Designing a nanobody against a DUF167 protein

The target is a DUF167 domain-containing protein from Chloroflexota, possibly just one domain of it. Its site combines several strands, one face of a helix and nearby loops.

Target sequence: MSEPRLHNGKKGAALTVRVVPGSEKDGIVAVLKDGTLKVGVQAQGEAVNNALLAFLAELFEVPVTKFEIVAGASGVDKLISVLDVDVQTVQEKVFARLQ

Starting nanobody sequence: QVQLVESGGGLVQAGGSLRLSCAASGRTSSIKAYGWFRQAQGKEREFVATIIVPGGATYYTNSVKGRFTISRDDATNTVYLQMNSLKPEDTAIYYCAAERGGFVESWDDAEEFDYWGQGTQVTVSS

Predicted complex (target, then binder):
């Protein structure tokens, strides 16, 4: 159920995320074997997407306005576009948070 | 090992259309993004379009928005670039590229793409 989106001319990265609503705390749970980033958020229901983006914005130190869920808005498996980041920085911040 | 083979290039008059194909083979299950880049004579290679395998999101450079469409056929593992309303400034060698990835992929940074095809020439005459 994904719909393609266009981000003409802007630099950034695409994140493959599975969110776990109702977690004890917001945090990076794991990088799964298929490459998906598993992220827990305390929020449930309609608040999940906003809580996920807020957590990622804080983690990457990028304003939340640079994020867009481009696929999977209604499910737990999401594709998220982030403007003005590079892949290496995203990877470093994720792995630092895992341990 | 992943191999990418482009086809479909050629000579076309301005305003015309071409469809480029990129057949991907080998260990393609690790590929998370496919892209098209182009290089005009005397210029640096530039991003044209990228499709992200999980979720199917597409990204385009400004100069091709509304004219070019990237798509992918899962069954044949073939990536396409439909180019409409072609202009002389679209003249370039077009390269298919693929990015292995995990949870994060670049859509426009050529240095992040691991595999490259040989290129196919597109020439748009005025």
């Amino acid at each position: 159920m994904s719909e393609p989106r266009l981000h003409n001319g802007k630099k950034g990265a695409a994140l493959t995320v599975r969110v776990v609503p109702g977690s004890e705390k917001d945090g990076i749970v794991a990088v799964l074997k298929d490459g998906t980033l598993k992220v827990g958020v305390q929020a449930q229901g309609e608040a999940v997407n906003n809580a996920l983006l807020a957590f990622l914005a804080e983690l990457f130190e990028v304003p939340v306005t640079k994020f867009e869920i481009v696929a999977g808005a209604s499910g737990v498996d999401k594709l998220i576009s982030v403007l003005d980041v590079d892949v290496q920085t995203v990877q470093e911040k994720v792995f630092a948070r895992l341990q | 090992q992943v191999q990418l083979v482009e086809s479909g290039g050629g000579l076309v008059q301005a305003g015309g259309s071409l469809r480029l194909s990129c057949a991907a083979s080998g260990r393609t299950s690790s590929i998370k993004a496919y892209g098209w880049f182009r290089q005009a004579q005397g210029k640096e290679r530039e991003f044209v379009a990228t499709i992200i395998v999980p979720g199917g999101a597409t990204y385009y450079t400004n100069s091709v928005k509304g004219r070019f469409t990237i798509s992918r056929d899962d069954a044949t593992n073939t990536v396409y670039l439909q180019m409409n309303s072609l202009k002389p400034e679209d003249t370039a060698i077009y390269y298919c590229a693929a990015e292995r990835g995990g949870f994060v992929e670049s859509w426009d940074d050529a240095e992040e793409f691991d595999y490259w095809g040989q290129g196919t020439q597109v020439t748009v005459s005025s």

Numbering is sequential along each chain, without an antibody scheme. All structures and binding effects here are computed, and none is measured.

At the start, the binder's CDR3 pairs its backbone with the target strand carrying Ala14 and Thr16, while binder Phe103 and Val104 reach the helix. CDR2 lies against target Val70, Leu79 and Ser81. Each mutant is built on the best design so far, called the baseline.

What happens with K32R/E105D/E112V, which spans CDR1 and CDR3?

Prediction: The mutant is far inferior by the score and is not kept. Originally, binder Lys32 and Glu105 hydrogen-bond to the backbone of target Asp34 and Ala14 respectively, and binder Glu112 grazes target Val87. The mutant cannot be placed reliably, so no single change can be blamed.

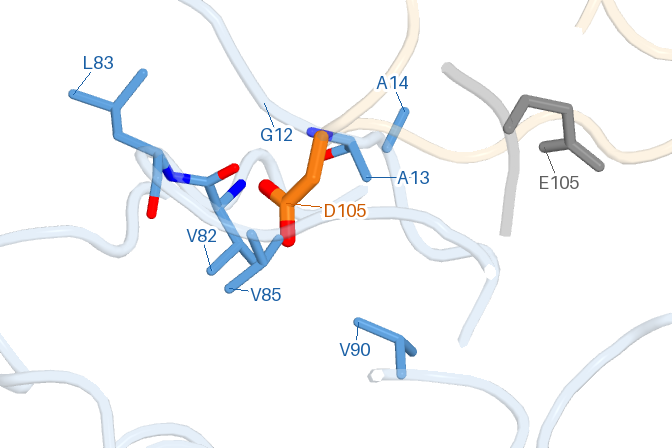
E105D overlaid on the earlier pose near target Gly12, Ala13 and Ala14, with the old side chain gray, the new orange and the target blue. Each close-up shows one of several predicted models, with close polar atoms joined by dashes; some don't hold up in repeat predictions, and the text doesn't count them.

What does E105I do in CDR3?

Prediction: The modelled interaction gets stronger, and this becomes the baseline. Both residues make the same backbone pairing with target Ala14. Isoleucine branches close to the backbone and favors extended strands, so it may steady that pairing, although the contacts themselves show no gain.

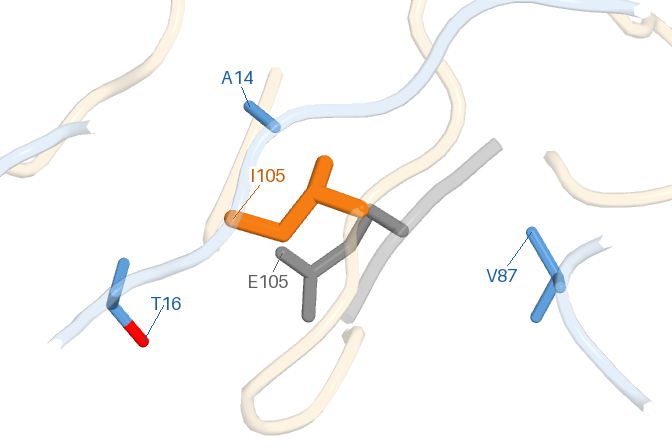
E105I with target Ala14, Thr16 and Val87.

How does I105R fare at the same position?

Prediction: It is predicted to bind much more weakly, so Ile105 stays. Arginine keeps the pairing with target Ala14 and adds a hydrogen bond to target Thr16. However, the pose shifts and binder Lys32 loses its bond to target Asp34. The long, charged side chain may fit only at the expense of other contacts.

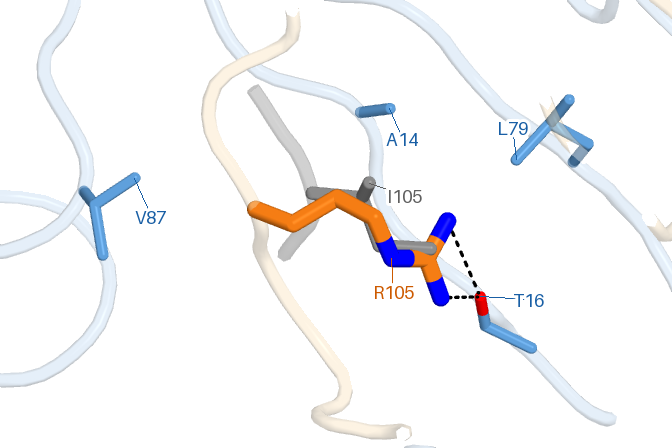
I105R with target Ala14, Thr16, Leu79 and Val87.

And what about I105L?

Prediction: Leucine is inferior by the score and is dropped. The backbone pairing with target Ala14 persists, so the contacts offer no explanation. Since leucine and isoleucine are isomers, shape or strand preference probably matters beyond simple hydrophobicity.

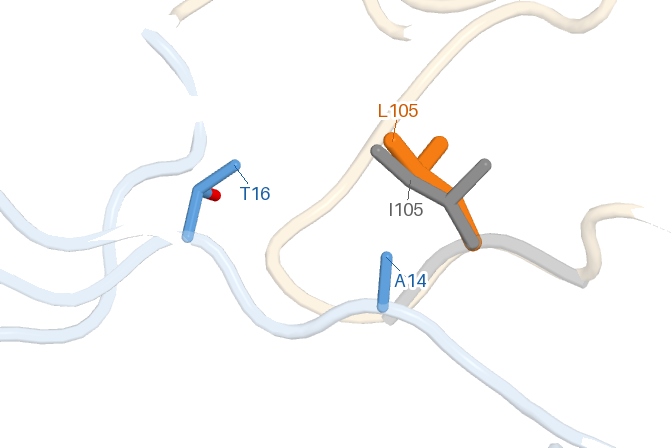
I105L with target Ala14 and Thr16.

What follows from D108N, further along CDR3?

Prediction: This mutant is predicted to bind more tightly and takes over as the baseline. Aspartate only brushes target Lys11 and Gly12. Asparagine packs against Lys11 and hydrogen-bonds to the backbone of target Lys10 and Gly12. Its amide can donate hydrogen bonds, which a charged carboxylate cannot, and this likely suits the exposed backbone.

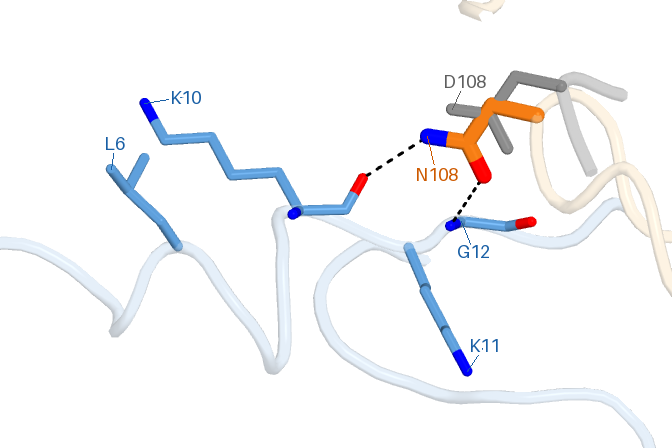
D108N with target Leu6, Lys10, Lys11 and Gly12.

What is the effect of G56N in CDR2?

Prediction: The score is about level, and the baseline stands. Neither glycine nor asparagine makes a lasting contact with the target, so the added amide apparently finds no partner.

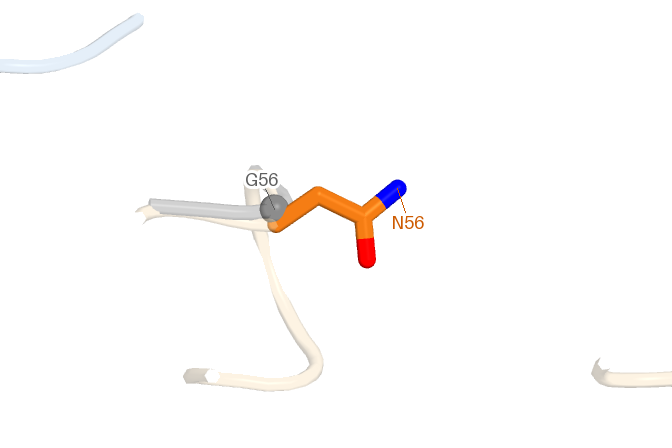
G56N, with no target residue near enough to draw.

How does A57V/G102S/W107I, across CDR2 and CDR3, compare?

Prediction: The modelled interaction gets stronger, and all three changes carry forward. Binder Val57 keeps alanine's contact with target Val70 and also reaches Leu79, plausibly filling out a hydrophobic patch. Binder Ser102, like glycine, grazes target Thr16 and Gly35, and now Gln91 too.

Binder Ile107 retains tryptophan's backbone pairing with target Gly12 and its packing against Gly12 and Ala13, but gives up another hydrogen bond to Gly12 and the contact with Leu83. The gain belongs to the set, since no change is tested alone.

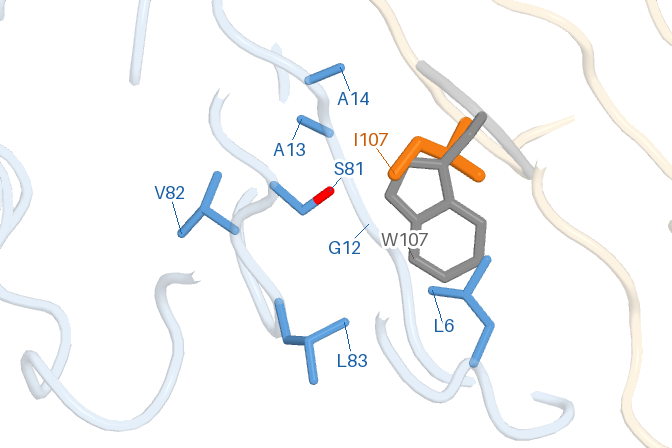
W107I with target residues including Gly12, Ala13 and Leu83.

What does G55A bring to CDR2?

Prediction: Predicted binding is essentially unchanged, and Gly55 is retained. Glycine has no stable contact, whereas alanine's methyl group just reaches target Leu79. Meanwhile, binder Ile52 loses its packing against target Ala14, and binder Pro54 against target Thr16, with no evident net cost.

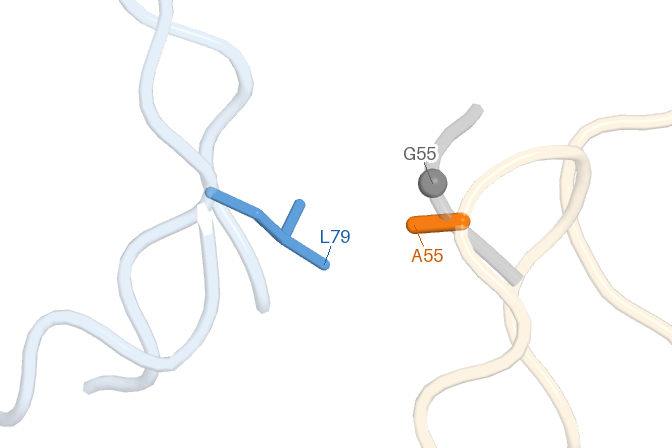
G55A with target Leu79.

Where does V57P/V104W/D109K, again in CDR2 and CDR3, lead?

Prediction: The modelled interaction gets much weaker, and the baseline holds. Binder Pro57 keeps target Leu79 but loses Val70. Binder Val104 fits against target Leu15, Val87, Val90 and Gln91; the bulkier tryptophan loses Gln91 and spreads to Ala13, Val82 and Val85. Binder Asp109 forms a salt bridge with target Lys11, whereas Lys109 brings two positive charges together.

Elsewhere, binder Ser102 and Ile105 gain contacts, while Pro54 loses target Thr16 and Tyr59 loses its hydrogen bond to target Ser81. Repulsion and crowding are both plausible causes, but cannot be separated.

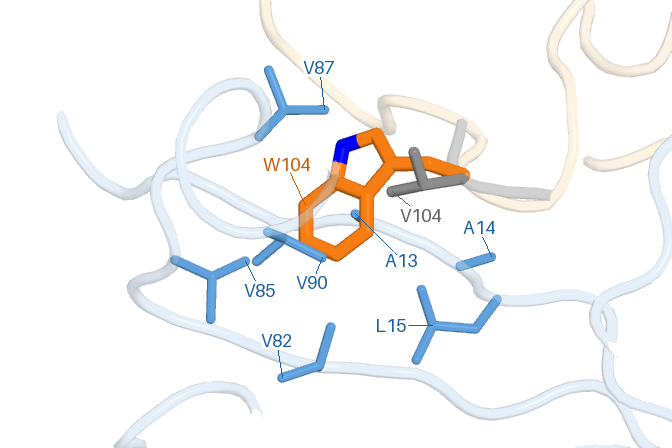
V104W with target residues including Ala13, Leu15, Val87 and Val90.

What comes of A110P in CDR3?

Prediction: Mutant and baseline score about alike, so the baseline stays. Neither residue steadily touches the target, and the loop seems to tolerate proline's restricted backbone here.

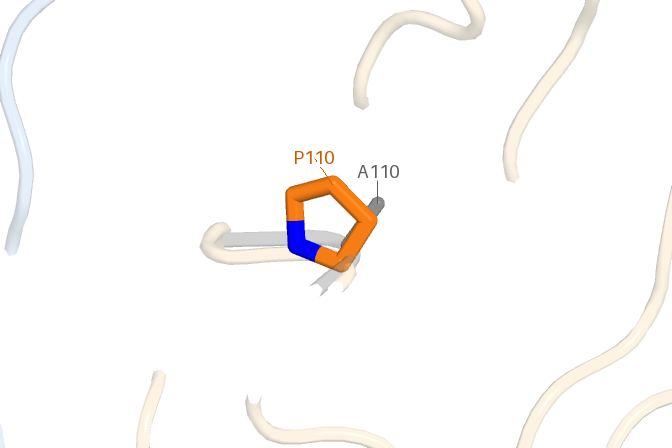
A110P, with no target residue in drawing range.

What happens to the design with Y59Q in CDR2?

Prediction: It is predicted to bind far more weakly, and the change is discarded. Tyrosine packs against target Leu6 and Ser81 and hydrogen-bonds to Ser81. Glutamine touches target Pro4 and Leu6 but loses Ser81, and binder Ile52 loses target Ala14. New hydrogen bonds from binder Thr61 and Asn62 to target Asn8 and His7 apparently cannot make up for the ring and its hydroxyl.

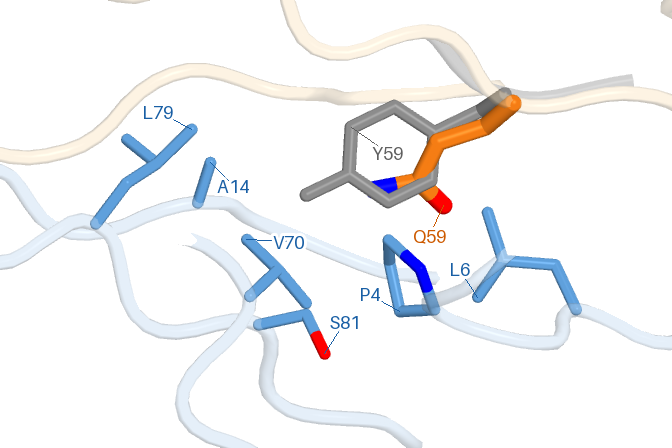
Y59Q with target residues including Pro4, Leu6 and Ser81.

How does P54S/Y59G/I105V, in CDR2 and CDR3, turn out?

Prediction: By the score it is far inferior, and nothing is carried over. Binder Ser54 lacks proline's packing against target Thr16, and Gly59 loses target Ser81 and hardly reaches Leu6. Binder Val105 preserves the pairing with target Ala14, while binder Phe103 and Ile107 gain packing against target Leu15 and Ala14. Losing tyrosine is a likely contributor, and valine cannot be judged separately.

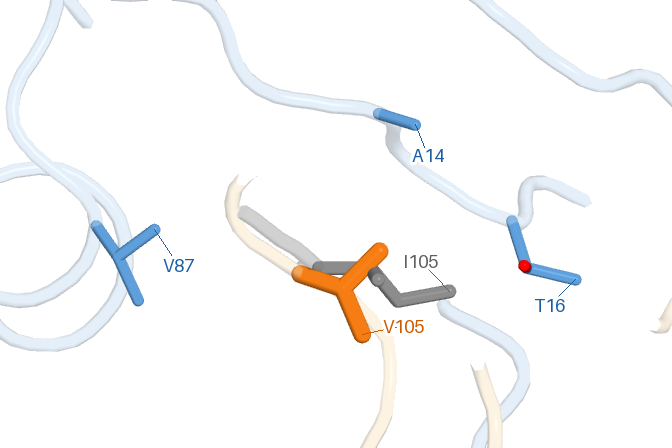
I105V with target Ala14, Thr16 and Val87.

What does Y59K do on its own?

Prediction: The modelled interaction gets weaker, so Tyr59 remains. Lysine still packs against target Leu6, but both contacts with Ser81 disappear, as does binder Ile52's contact with target Ala14. As with glutamine, a flexible chain seems a poor substitute for the ring. The contacts do not show why lysine costs less.

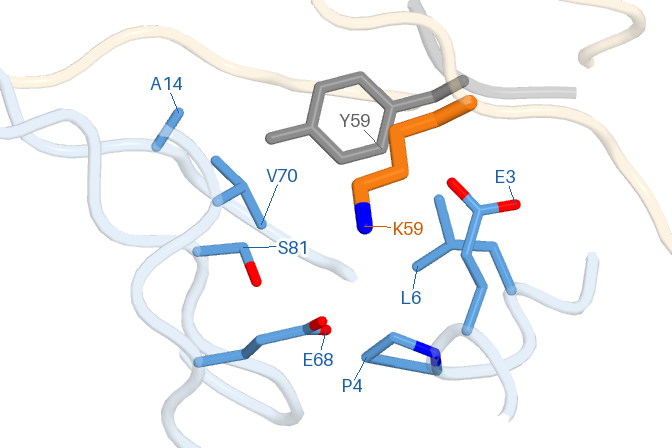
Y59K with target residues including Leu6, Ala14 and Ser81.

What is the result of Y59V/V104D/E112L, in CDR2 and CDR3?

Prediction: Much weaker binding is predicted, leaving the baseline in place. The pose moves, binder Val59 meets target His7 instead of Leu6 and Ser81, and binder Ile52 loses target Ala14. Binder Asp104 holds none of valine's contacts, and Leu112 loses glutamate's packing against target Val87. A carboxylate probably suits the hydrophobic patch around target Leu15 poorly, though the tyrosine is missing too.

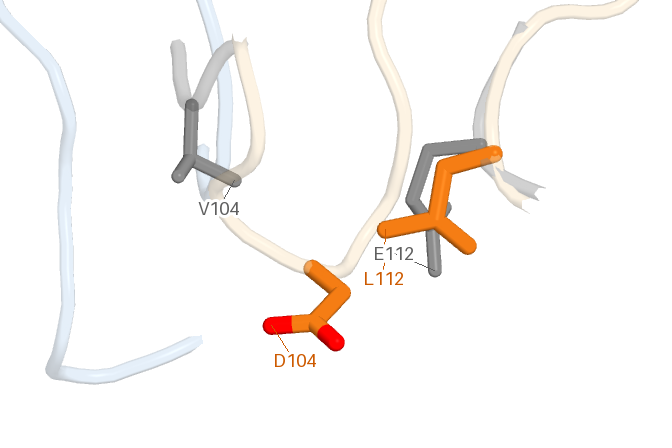
V104D and E112L, with the old binder overlaid on the new pose and no target residue near enough to draw.

How does F103M/I105L/S106K, entirely within CDR3, perform?

Prediction: This mutant is far inferior by the score and is set aside. It has no dependable pose. In the baseline, binder Phe103 pairs its backbone with target Thr16 and Gly35 and packs among Val31, Leu37, Gln91, Val94 and Phe95. Binder Ile105 pairs with target Ala14, and Ser106 skims Gly12, Ala13 and Val87. Methionine may fill the pocket less well than a ring, but Leu105 already carries a cost alone and the lysine's share is unknown.

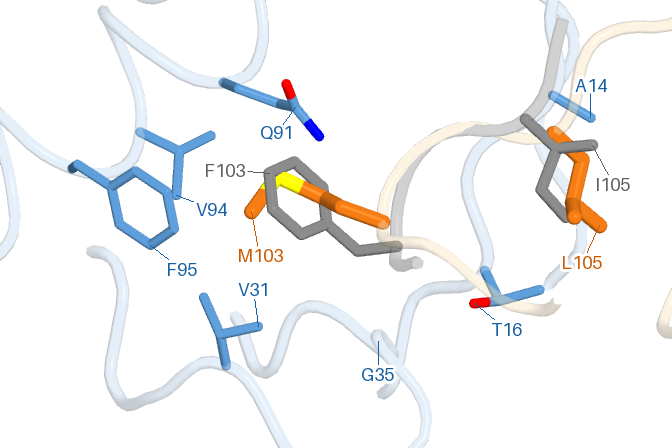
F103M and I105L with target residues including Ala14, Val31, Val94 and Phe95.

What about R100K in CDR3?

Prediction: The modelled interaction stays about the same, and Arg100 is kept. The swap preserves the positive charge, and neither side chain consistently contacts the target.

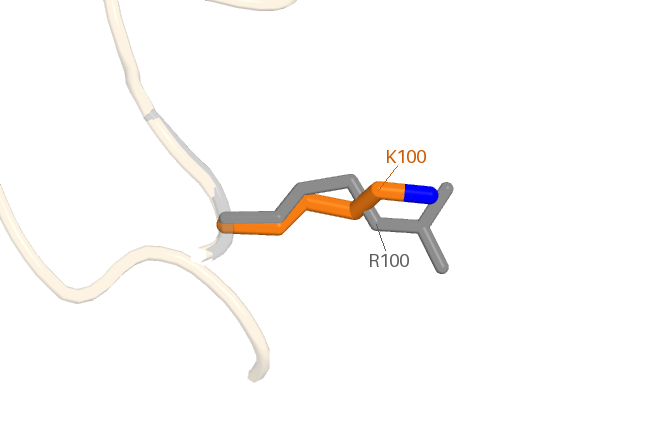
R100K, with no target residue close enough to show.

What does K32T/I52S/F103V, with one change per CDR, do?

Prediction: The modelled interaction gets far weaker, and the baseline is retained. No convincing pose emerges. The changes shorten binder Lys32, which bonds to target Asp34, Ile52, which packs against target Ala14 and Leu79, and Phe103, which fills the pocket by the helix. Any of these losses could contribute.

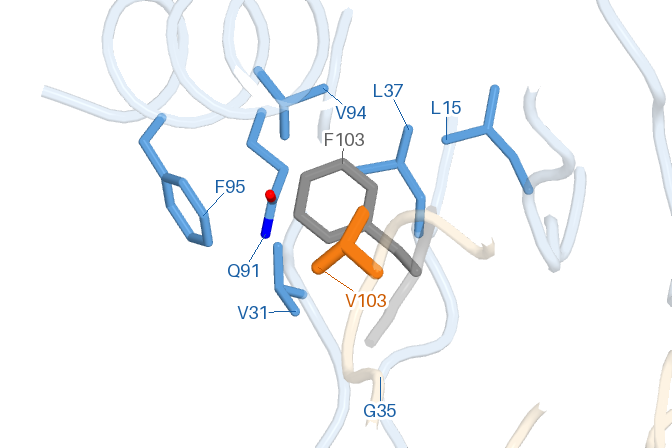
F103V with target residues including Val31, Leu37, Val94 and Phe95.

How does I52E/V104N/N108H, in CDR2 and CDR3, fare?

Prediction: It is predicted to bind much more weakly and is not adopted. Its placement is too uncertain to assign contacts. Polar side chains replace binder Ile52 and Val104, which both rest on largely hydrophobic target surfaces. Histidine replaces binder Asn108, which touches target Leu6 and bonds to the backbone of Lys10 and Gly12. Lost hydrophobic packing is a reasonable but unisolated explanation.

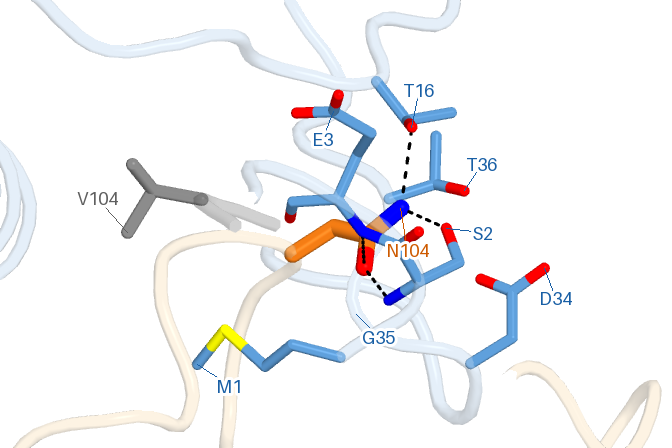
V104N with target residues including Thr16, Asp34, Gly35 and Thr36.

The best design overall carries A57V/G102S/E105I/W107I/D108N. It is far superior to the start by the score, and its interface is predicted with confidence.

Final nanobody sequence: QVQLVESGGGLVQAGGSLRLSCAASGRTSSIKAYGWFRQAQGKEREFVATIIVPGGVTYYTNSVKGRFTISRDDATNTVYLQMNSLKPEDTAIYYCAAERGSFVISINDAEEFDYWGQGTQVTVSS

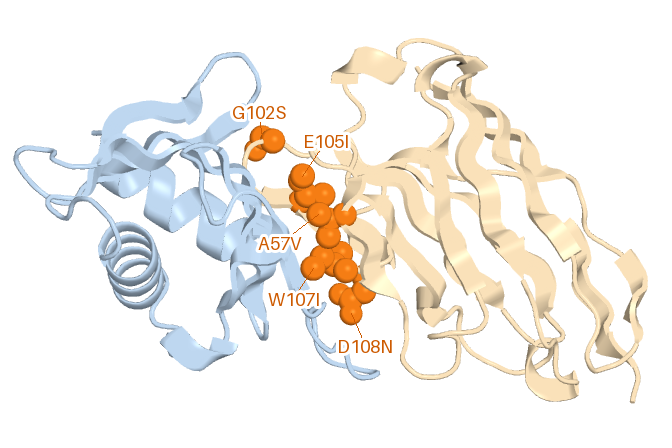
The final complex, with the target pale blue, the binder pale orange and side chains that differ from the start as orange spheres.

So what does this target want? The predictions favor a CDR3 that pairs with the target strand from Gly12 to Thr16 through binder positions 103, 105 and 107. Single changes support isoleucine at 105, an amide at 108 for the target backbone at Lys10 and Gly12, and tyrosine at 59 against target Leu6 and Ser81.

Less directly, from contacts and combined changes, they favor an aromatic ring at binder position 103 and a compact hydrophobic residue at 104 against the helix, plus hydrophobic residues at 52 and 57 near target Leu79. Binder Lys32 facing target Asp34 and binder Asp109 facing target Lys11 also appear worth keeping.

The predictions argue against replacing Tyr59 with glutamine or lysine, and against arginine or leucine at 105. More tentatively, they disfavor shrinking Phe103, placing polar residues at 52 or 104, adding bulk at 104, and putting a positive charge at 109. The swaps tried at binder positions 55, 56, 100 and 110 make little predicted difference.